# Reading a nanobody interface through its replacements

The target is a nucleotidyltransferase domain-containing protein from a Candidatus Jordarchaeia archaeon.

Target sequence: MPGLELTSEVLKRLKTFFDKIEDLDFVVVYGSFARGDSTPTSDIDLALKFHTQTNYSKVSKIIMDLAKNLQVVEDRIDLLPLQEDLPIELLFKIVRDGIFITGNHESYKKFRDKTISMYLDFKLFKEKLKLQEKYLKTLIAETSPKPQK

Starting nanobody, numbered sequentially rather than by an antibody scheme: QVQLVESGGGLVQAGGSLRLSCAASGRTLDDYAIGWFRQAPGKEREIVGAIRWSDGSTYYADSVRGRVTISRDYAQNTVYLQMNSLKPEDTAVYYCAATRYWSKTALRHPLAYKYWGQGTQVTVSS

Here is the predicted structure of the unmutated complex.
Amino acid sequence: MPGLELTSEVLKRLKTFFDKIEDLDFVVVYGSFARGDSTPTSDIDLALKFHTQTNYSKVSKIIMDLAKNLQVVEDRIDLLPLQEDLPIELLFKIVRDGIFITGNHESYKKFRDKTISMYLDFKLFKEKLKLQEKYLKTLIAETSPKPQK
Amino acid sequence: QVQLVESGGGLVQAGGSLRLSCAASGRTLDDYAIGWFRQAPGKEREIVGAIRWSDGSTYYADSVRGRVTISRDYAQNTVYLQMNSLKPEDTAVYYCAATRYWSKTALRHPLAYKYWGQGTQVTVSS
């Protein structure tokens, strides 16, 4: 199967497709497809923020219809419904690489700004724990009996 | 509330096979995917593969592709991990977990999973 690249024509096609879905707050493309470093086997990674709760059936139908529109197999499309309980590291990668496709741009900006703020807090917390763990390992090694053979 | 219990772990020789089971109870799995993770000593927990409960669609990590099969028994509310051609590098504690996300991107992340089993030890001797 030939690779699909993220061109202005593909962006317009995605926008036209998602504009028909009323329950969407915004749509973002991310991952290797958005970065321009995808391979012929790379997924098309899309993050969708819905106004209402979604379910598997709704997401599956969107995947099926989009795959038909883009003339790719369904396995090439990965749709991630955005919710705040997703890992912050994942949410950050989405906004870092993300290209806004359509929807409420102000909602996306608020989501992006909140995600970046939360990620920076998380990163600082991880660094603090890493330093504490290193200190504890040093202390344990200094006070531990040496193993007998 | 979903409760998950793994079983089927043990000691196996390299090249051998083992089938792990993940029995679920508490509520219906219709909106969930069940992932299998493993954690070797000193390493981070990593995805092995997952199955979407409603339609049986599967995902496998590249490191195990071709050697594992995930299946479900809808009537028994149980998910299986069949592992073949086992290597010493497969030695780990294996966990099953449940998530309501269906994307491959989320399936790889342990923090996207709300419910976890206790784990079962698999040891592959050389």

Nothing here has been tested at the bench: every structure and every effect on binding is a model's prediction.

## Candidate 1

The binder's Tyr101, in CDR3, rests against the target's Leu80, Gln83, Asp85 and Leu86 and hydrogen-bonds to Asp85. How should we rate threonine in its place?

Very harmful, the prediction says. No reliable pose emerges, and the starting design remains the running best. Threonine keeps a hydroxyl but is probably too short to cover the patch or reach the aspartate.

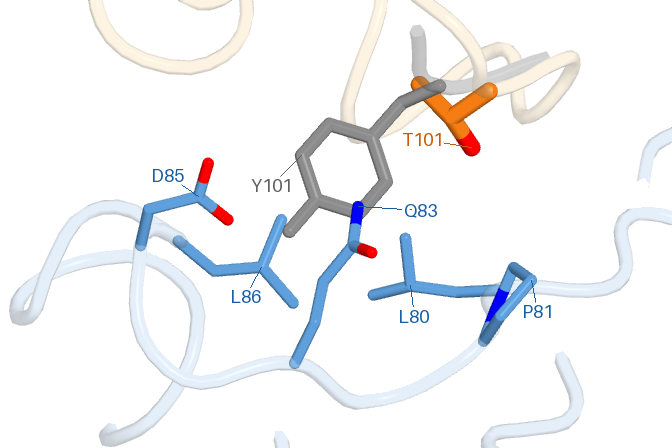
Threonine in place of Tyr101 near the target's Leu80, Gln83, Asp85 and Leu86, with the old side chain gray, the new one orange and target residues blue. Here and below, any dashes link polar atoms that lie close in one sampled model; the text follows the consensus of the predictions, so the two can differ.

## Candidate 2

Now take phenylalanine in place of Tyr101 and leucine in place of Ser103, a CDR3 residue that hydrogen-bonds to the target's Asp78 and touches Leu80. Is binding up, down or flat?

Far down in the prediction, with no trustworthy pose. Both replacements remove a hydrogen-bonding hydroxyl, and leucine adds bulk against a target strand. Either could be responsible.

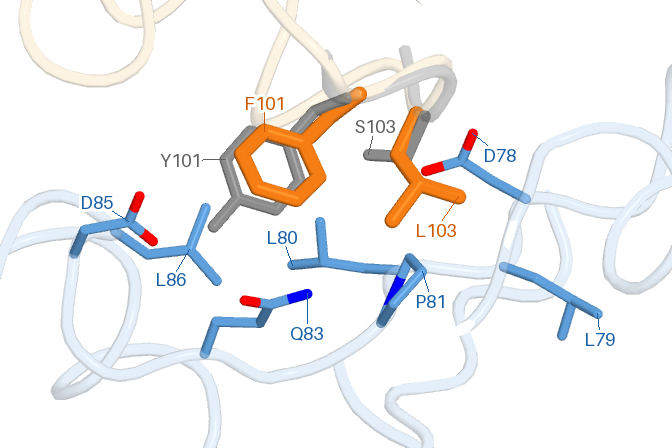
Phenylalanine at 101 and leucine at 103, overlaid on the earlier pose near the target's Asp78, Leu80 and Asp85.

## Candidate 3

This candidate has alanine in place of Gly56 in CDR2, plus asparagine in place of His109 and serine in place of Tyr113 in CDR3. Only the histidine has a steady contact, with the target's Pro87. Should it bind worse than the running best?

No, it is predicted to bind better, and all three replacements carry forward. Asn109 only grazes the target's Pro87 and Leu90, the other two still make no steady contact, and the binder's Asp55 loses a hydrogen bond to the target's Tyr56. These contacts do not explain the gain.

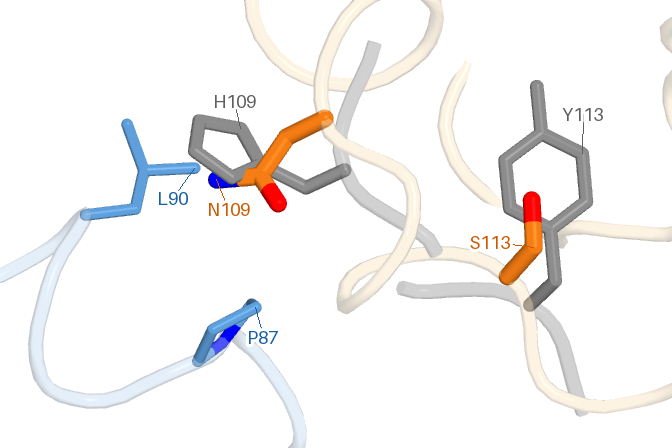
Asparagine at 109 and serine at 113, shown with the target's Pro87 and Leu90.

## Candidate 4

In CDR3, Lys104 forms salt bridges with the target's Asp43 and Asp75, Thr105 hydrogen-bonds to its Tyr30 and Asp78, and Ala112 touches its Pro87. Do asparagine in place of Lys104 and leucine in place of both Thr105 and Ala112 compromise recognition?

Yes, severely, as modelled, and the complex cannot be placed with confidence. Losing a positive charge and a hydroxyl among the target's aspartates is a plausible cause, though the three effects cannot be separated.

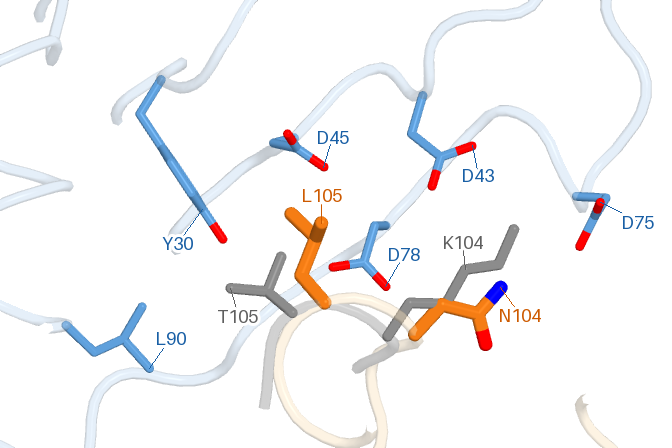
Asparagine at 104 and leucine at 105, overlaid on the earlier pose near the target's Tyr30, Asp43, Asp75 and Asp78.

## Candidate 5

Consider glutamine in place of Tyr101, methionine in place of Ser103 and asparagine in place of Thr105. The old residues meet, respectively, the target's loop around Asp85, its Leu80, and its Tyr30, Asp78 and Leu90. Is this an upgrade?

No, it is a large predicted downgrade, without a dependable pose. Glutamine and asparagine can still hydrogen-bond, so polarity alone seems insufficient. Shape probably matters too.

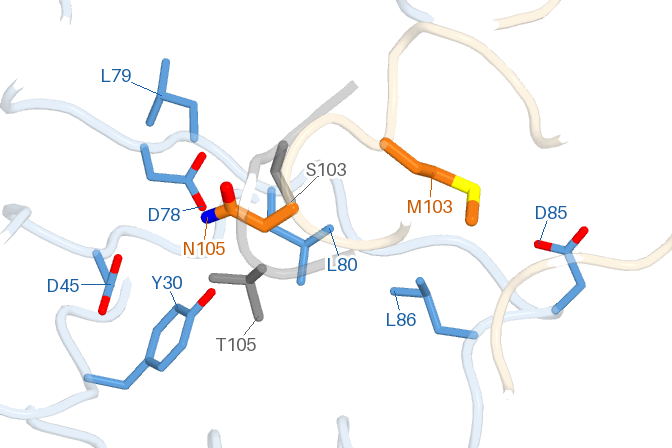
Methionine at 103 and asparagine at 105, overlaid on the earlier pose near the target's Tyr30, Asp78 and Leu80.

## Candidate 6

In the running best, Tyr101 lies along the target's Gln83, Asp85 and Leu86, hydrogen-bonding to Asp85 and the Leu86 backbone. How does tryptophan rate in its place?

Harmful, most likely, although the predicted loss is smaller than with threonine. The ring settles against the target's Pro81 and Gln83 without either hydrogen bond, and the binder's Lys104 stops packing against the target's Asp78. An aromatic ring appears to do part of the job, while tyrosine adds a well-placed hydroxyl.

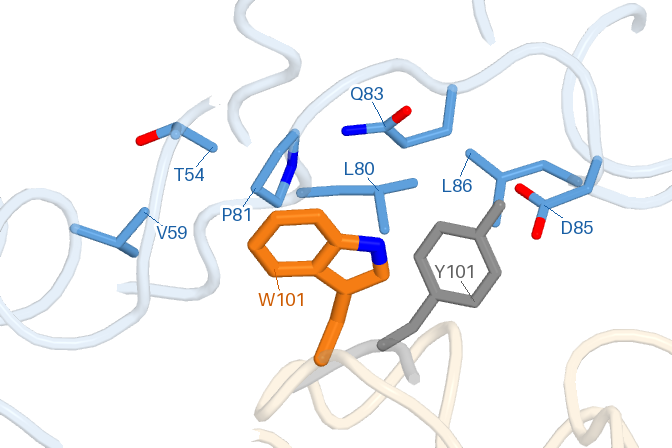
Tryptophan in place of Tyr101, with the target's Pro81, Gln83, Asp85 and Leu86.

## Candidate 7

Ser103 currently touches the target's Leu80, and Leu111, also in CDR3, leans on its Pro87. With aspartate in place of Ser103 and glutamate in place of Leu111, does binding rise, fall or hold?

It is predicted to fall steeply, and no convincing pose is found. Two negative charges arrive at an already acidic surface, and one of them replaces a nonpolar contact. Either might be costly.

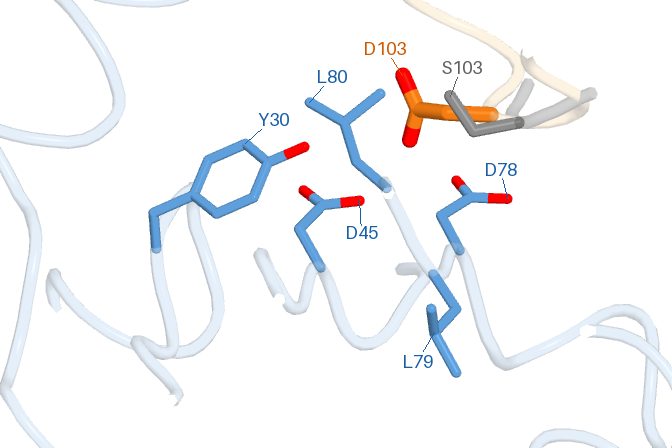
Aspartate in place of Ser103, with the target's Asp45, Asp78 and Leu80.

## Candidate 8

Next come serine in place of Thr105 and proline in place of Leu111. Besides its hydrogen bonds, the threonine nestles against the target's Tyr30 and Leu90, while the leucine meets Pro87. Should we expect worse binding than the running best?

Yes, much worse. Ser105 keeps the hydrogen bonds but loses the packing, and Pro111 only brushes the target's Asp85 and Pro87. The binder's Asn109 gains contact with the target's Leu90, but Tyr101 and Ala112 each lose an interaction. The missing methyl group may matter, or proline may distort the loop.

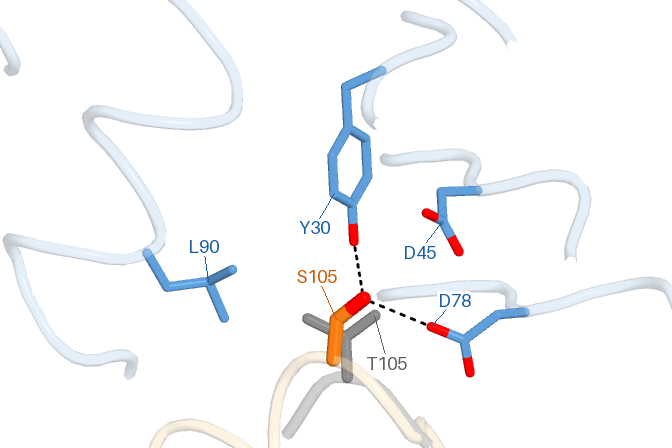
Serine in place of Thr105, with the target's Tyr30, Asp78 and Leu90.

## Candidate 9

Take aspartate in place of Ser103 alone, where the serine touches the target's Leu80. Does that compromise recognition?

Yes, the predicted loss is large and the pose unresolved. This replacement is therefore damaging even without glutamate at 111. Its carboxylate would sit near the target's Asp78, so repulsion is likely, perhaps along with crowding.

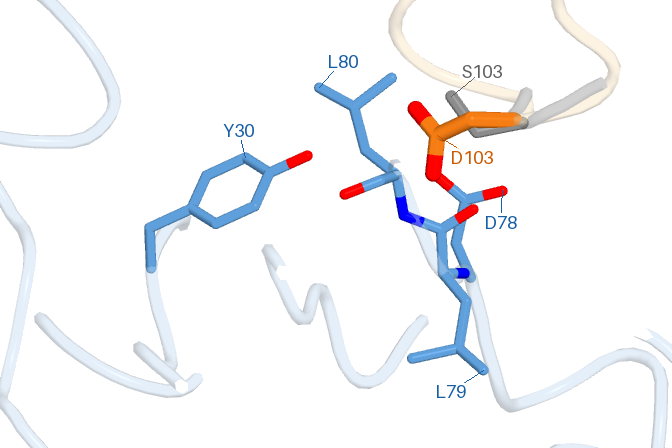
Aspartate at 103, overlaid on the earlier pose near the target's Asp78, Leu79 and Leu80.

## Candidate 10

Arg52, in CDR2, lies against the target's helical Tyr56 and hydrogen-bonds to it. Put tyrosine in its place, with threonine in place of Ser103 and proline in place of Leu111, which touch the target's Leu80 and Pro87. Is that an upgrade?

No, the model sees a large downgrade and cannot settle on a pose. Even threonine's extra methyl might crowd position 103, but proline at 111 has also appeared in a much weaker candidate, so the cause stays open.

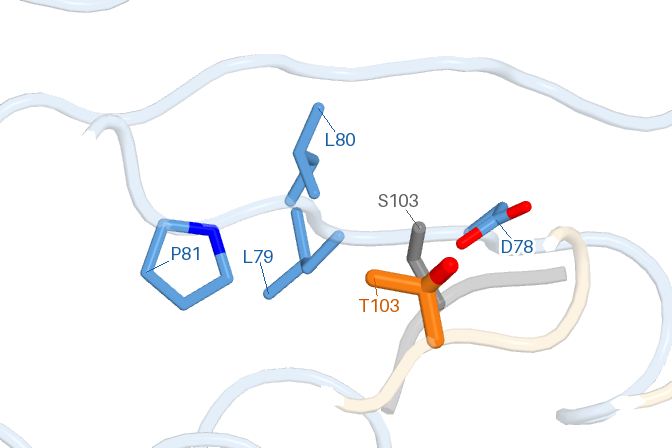
Threonine in place of Ser103, with the target's Asp78, Leu80 and Pro81.

## Candidate 11

Neither Thr28 in CDR1 nor Ser57 in CDR2 has a steady target contact. How would you rate asparagine in place of Thr28 together with arginine in place of Ser57?

Beneficial, by prediction, and this becomes the running best. Asn28 still has no steady partner, while Arg57 just reaches the target's Glu74. Added positive charge may suit this acidic surface, but the contact is faint and neither replacement is tried alone.

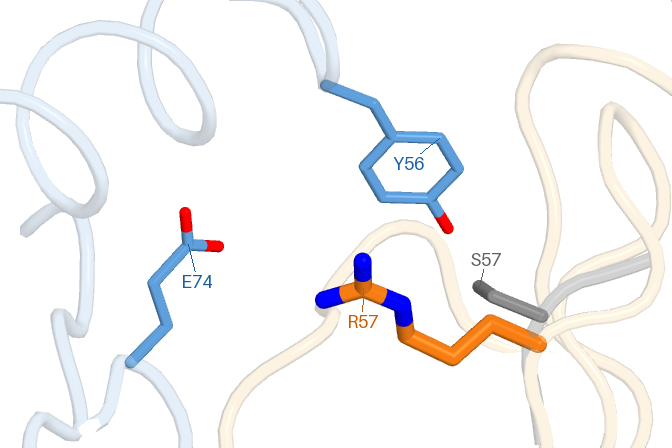
Arginine in place of Ser57, with the target's Tyr56 and Glu74.

## Candidate 12

In the new running best, Ser103 both hydrogen-bonds to the target's Asp78 and touches Leu80. With tyrosine in its place, is binding up, down or flat?

Sharply down, the model predicts, with no credible pose. Tyrosine is uncharged and has a hydroxyl, so size is the likely problem. There seems to be little room against this strand.

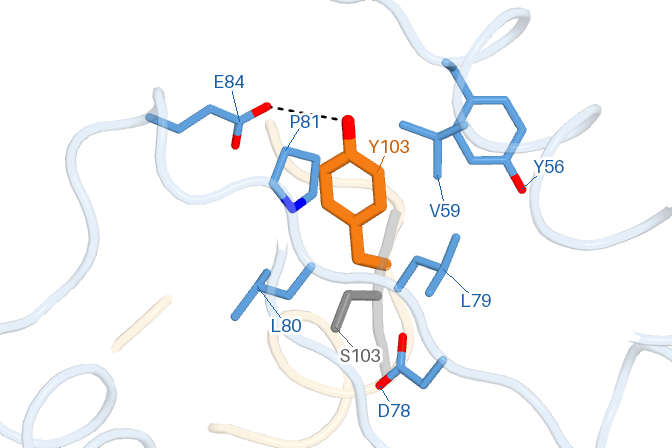
Tyrosine in place of Ser103, with the target's Asp78, Leu79, Leu80 and Pro81.

## Candidate 13

Here we have phenylalanine in place of Arg52, valine in place of Arg100 in CDR3, and isoleucine in place of Tyr101. Both arginines contact the target's Tyr56, Arg100 through a backbone hydrogen bond, and Tyr101 covers the patch around Asp85. Should this candidate bind worse?

Yes, far worse in the prediction. Phe52 still meets the target's Tyr56, as the binder's Asp31 and Asp55 now do. But Val100 only skims the target's Gln83, Ile101 retains just Leu86, and the binder's Thr105 loses hold of the target's Tyr30 and Leu90. Gains at the helix apparently cannot offset a loosened CDR3.

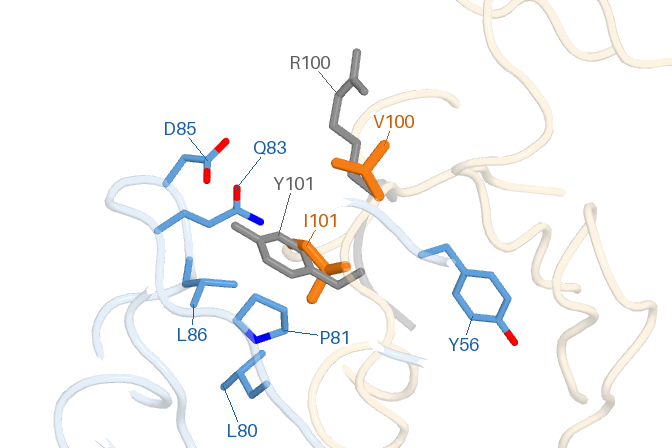
Valine at 100 and isoleucine at 101, with the target's Tyr56, Gln83, Asp85 and Leu86.

## Candidate 14

Ser103 and Thr105 both hydrogen-bond to the target's Asp78. Does glutamine in place of Ser103, with asparagine in place of Thr105, compromise recognition?

Yes, heavily, according to the model, despite new contacts. Gln103 trades the target's Asp78 for the Leu79 backbone and also touches Pro81. Asn105 adds a hydrogen bond to the target's Asp45 but stops packing against Tyr30 and Leu90, and the binder's Lys104 loses its packing on the target's Asp78. New polar contacts seem a poor exchange for a snug fit.

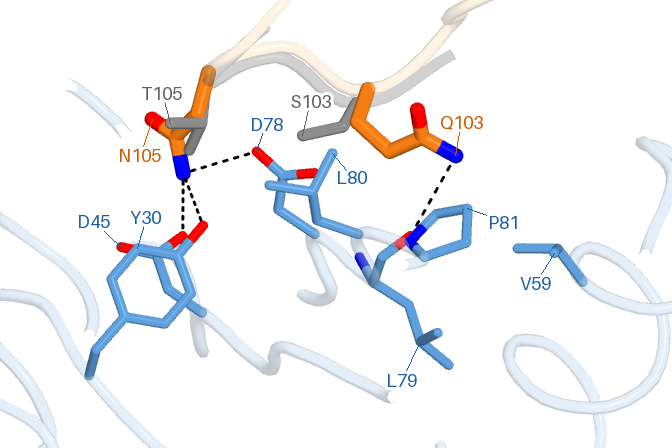
Glutamine at 103 and asparagine at 105, with the target's Tyr30, Asp45, Asp78 and Leu79.

## Candidate 15

Ala112 touches the target's Pro87. Is valine in its place an upgrade?

Yes, a predicted upgrade, and it joins the running best. Val112 keeps the target's Pro87 and also reaches Leu86, probably filling spare room on this nonpolar patch. Leucine here, in candidate 4, came with two other replacements, so the size limit is unknown.

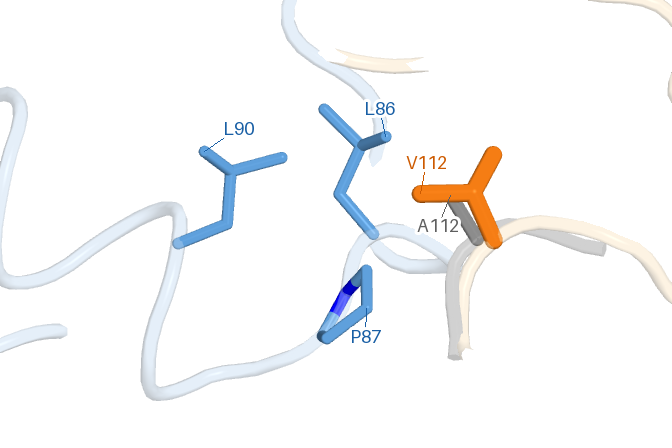
Valine in place of Ala112, with the target's Leu86, Pro87 and Leu90.

## Candidate 16

Arg52 and Asp55 in CDR2 both contact the target's Tyr56, while Lys104 bridges its Asp43 and Asp75. How do we rate glutamine in place of Arg52, asparagine in place of Asp55 and serine in place of Lys104?

Very harmful, most likely, as the model finds no reliable pose. Serine has neither the reach nor the charge for those salt bridges. That reading fits candidate 4 too, although the CDR2 replacements may contribute.

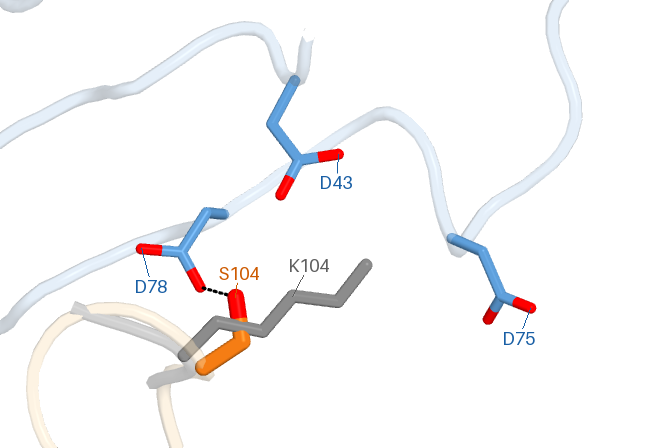
Serine in place of Lys104, with the target's Asp43, Asp75 and Asp78.

## Candidate 17

Take glutamate in place of Arg52, which rests on the target's Tyr56, and tryptophan in place of Tyr101, which hydrogen-bonds to its Asp85. Up, down or flat?

Down, as computed, so the running best stands. Glu52 still touches the target's Tyr56. Trp101 meets the target's Pro81, Gln83 and Leu86 but makes no hydrogen bond, and the binder's Thr105 stops packing against the target's Tyr30. The loss resembles candidate 6, so tryptophan may account for much of it.

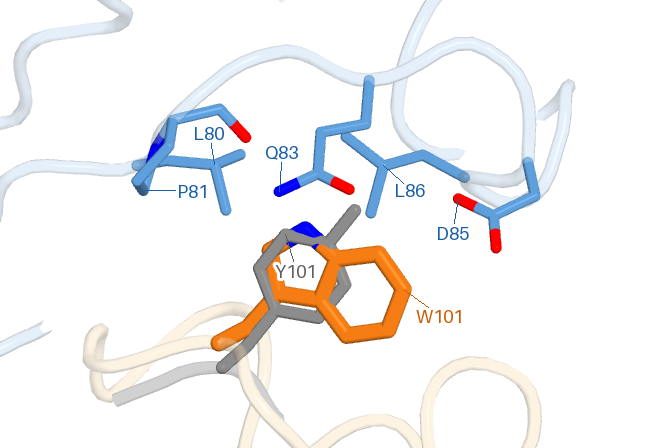
Tryptophan in place of Tyr101, with the target's Pro81, Gln83, Asp85 and Leu86.

## What this target wants

The overall best is candidate 15, predicted to bind far better than the start and modelled with a confident interface. It carries Asn28, Ala56, Arg57, Asn109, Ser113 and Val112.

Its sequence: QVQLVESGGGLVQAGGSLRLSCAASGRNLDDYAIGWFRQAPGKEREIVGAIRWSDARTYYADSVRGRVTISRDYAQNTVYLQMNSLKPEDTAVYYCAATRYWSKTALRNPLVSKYWGQGTQVTVSS

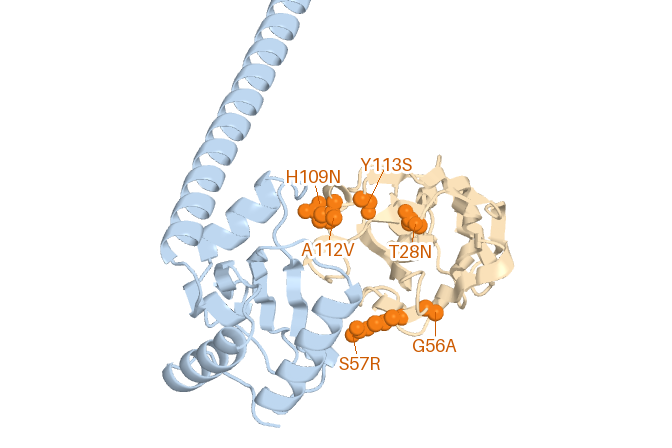
The final complex, with the target pale blue, the binder pale orange and side chains that differ from the start as orange spheres.

The predictions favor preserving the center of CDR3. Position 101 suits tyrosine, whose ring covers the target's Leu80 and Leu86 while its hydroxyl reaches Asp85. Position 103 suits a small, uncharged serine beside the target's Asp78. Lys104 offers a long, positive side chain to the target's Asp43 and Asp75, and Thr105 combines hydrogen bonding with packing around the target's Tyr30, Asp78 and Leu90. The evidence for those last two comes only from combined replacements.

Around this core, the predictions favor nonpolar side chains on the target's Leu86 and Pro87, supplied by the binder's Leu111 and Val112. The binder's Arg52, Asp55 and Trp102 hold the target's Tyr56. The predicted gains all come from the margins, and only valine at 112 earns individual credit.

The predictions argue against bulk or negative charge at 103 and against giving up tyrosine at 101. More tentatively, they disfavor removing the charge at 104, reshaping 105, or placing proline or an acid at 111.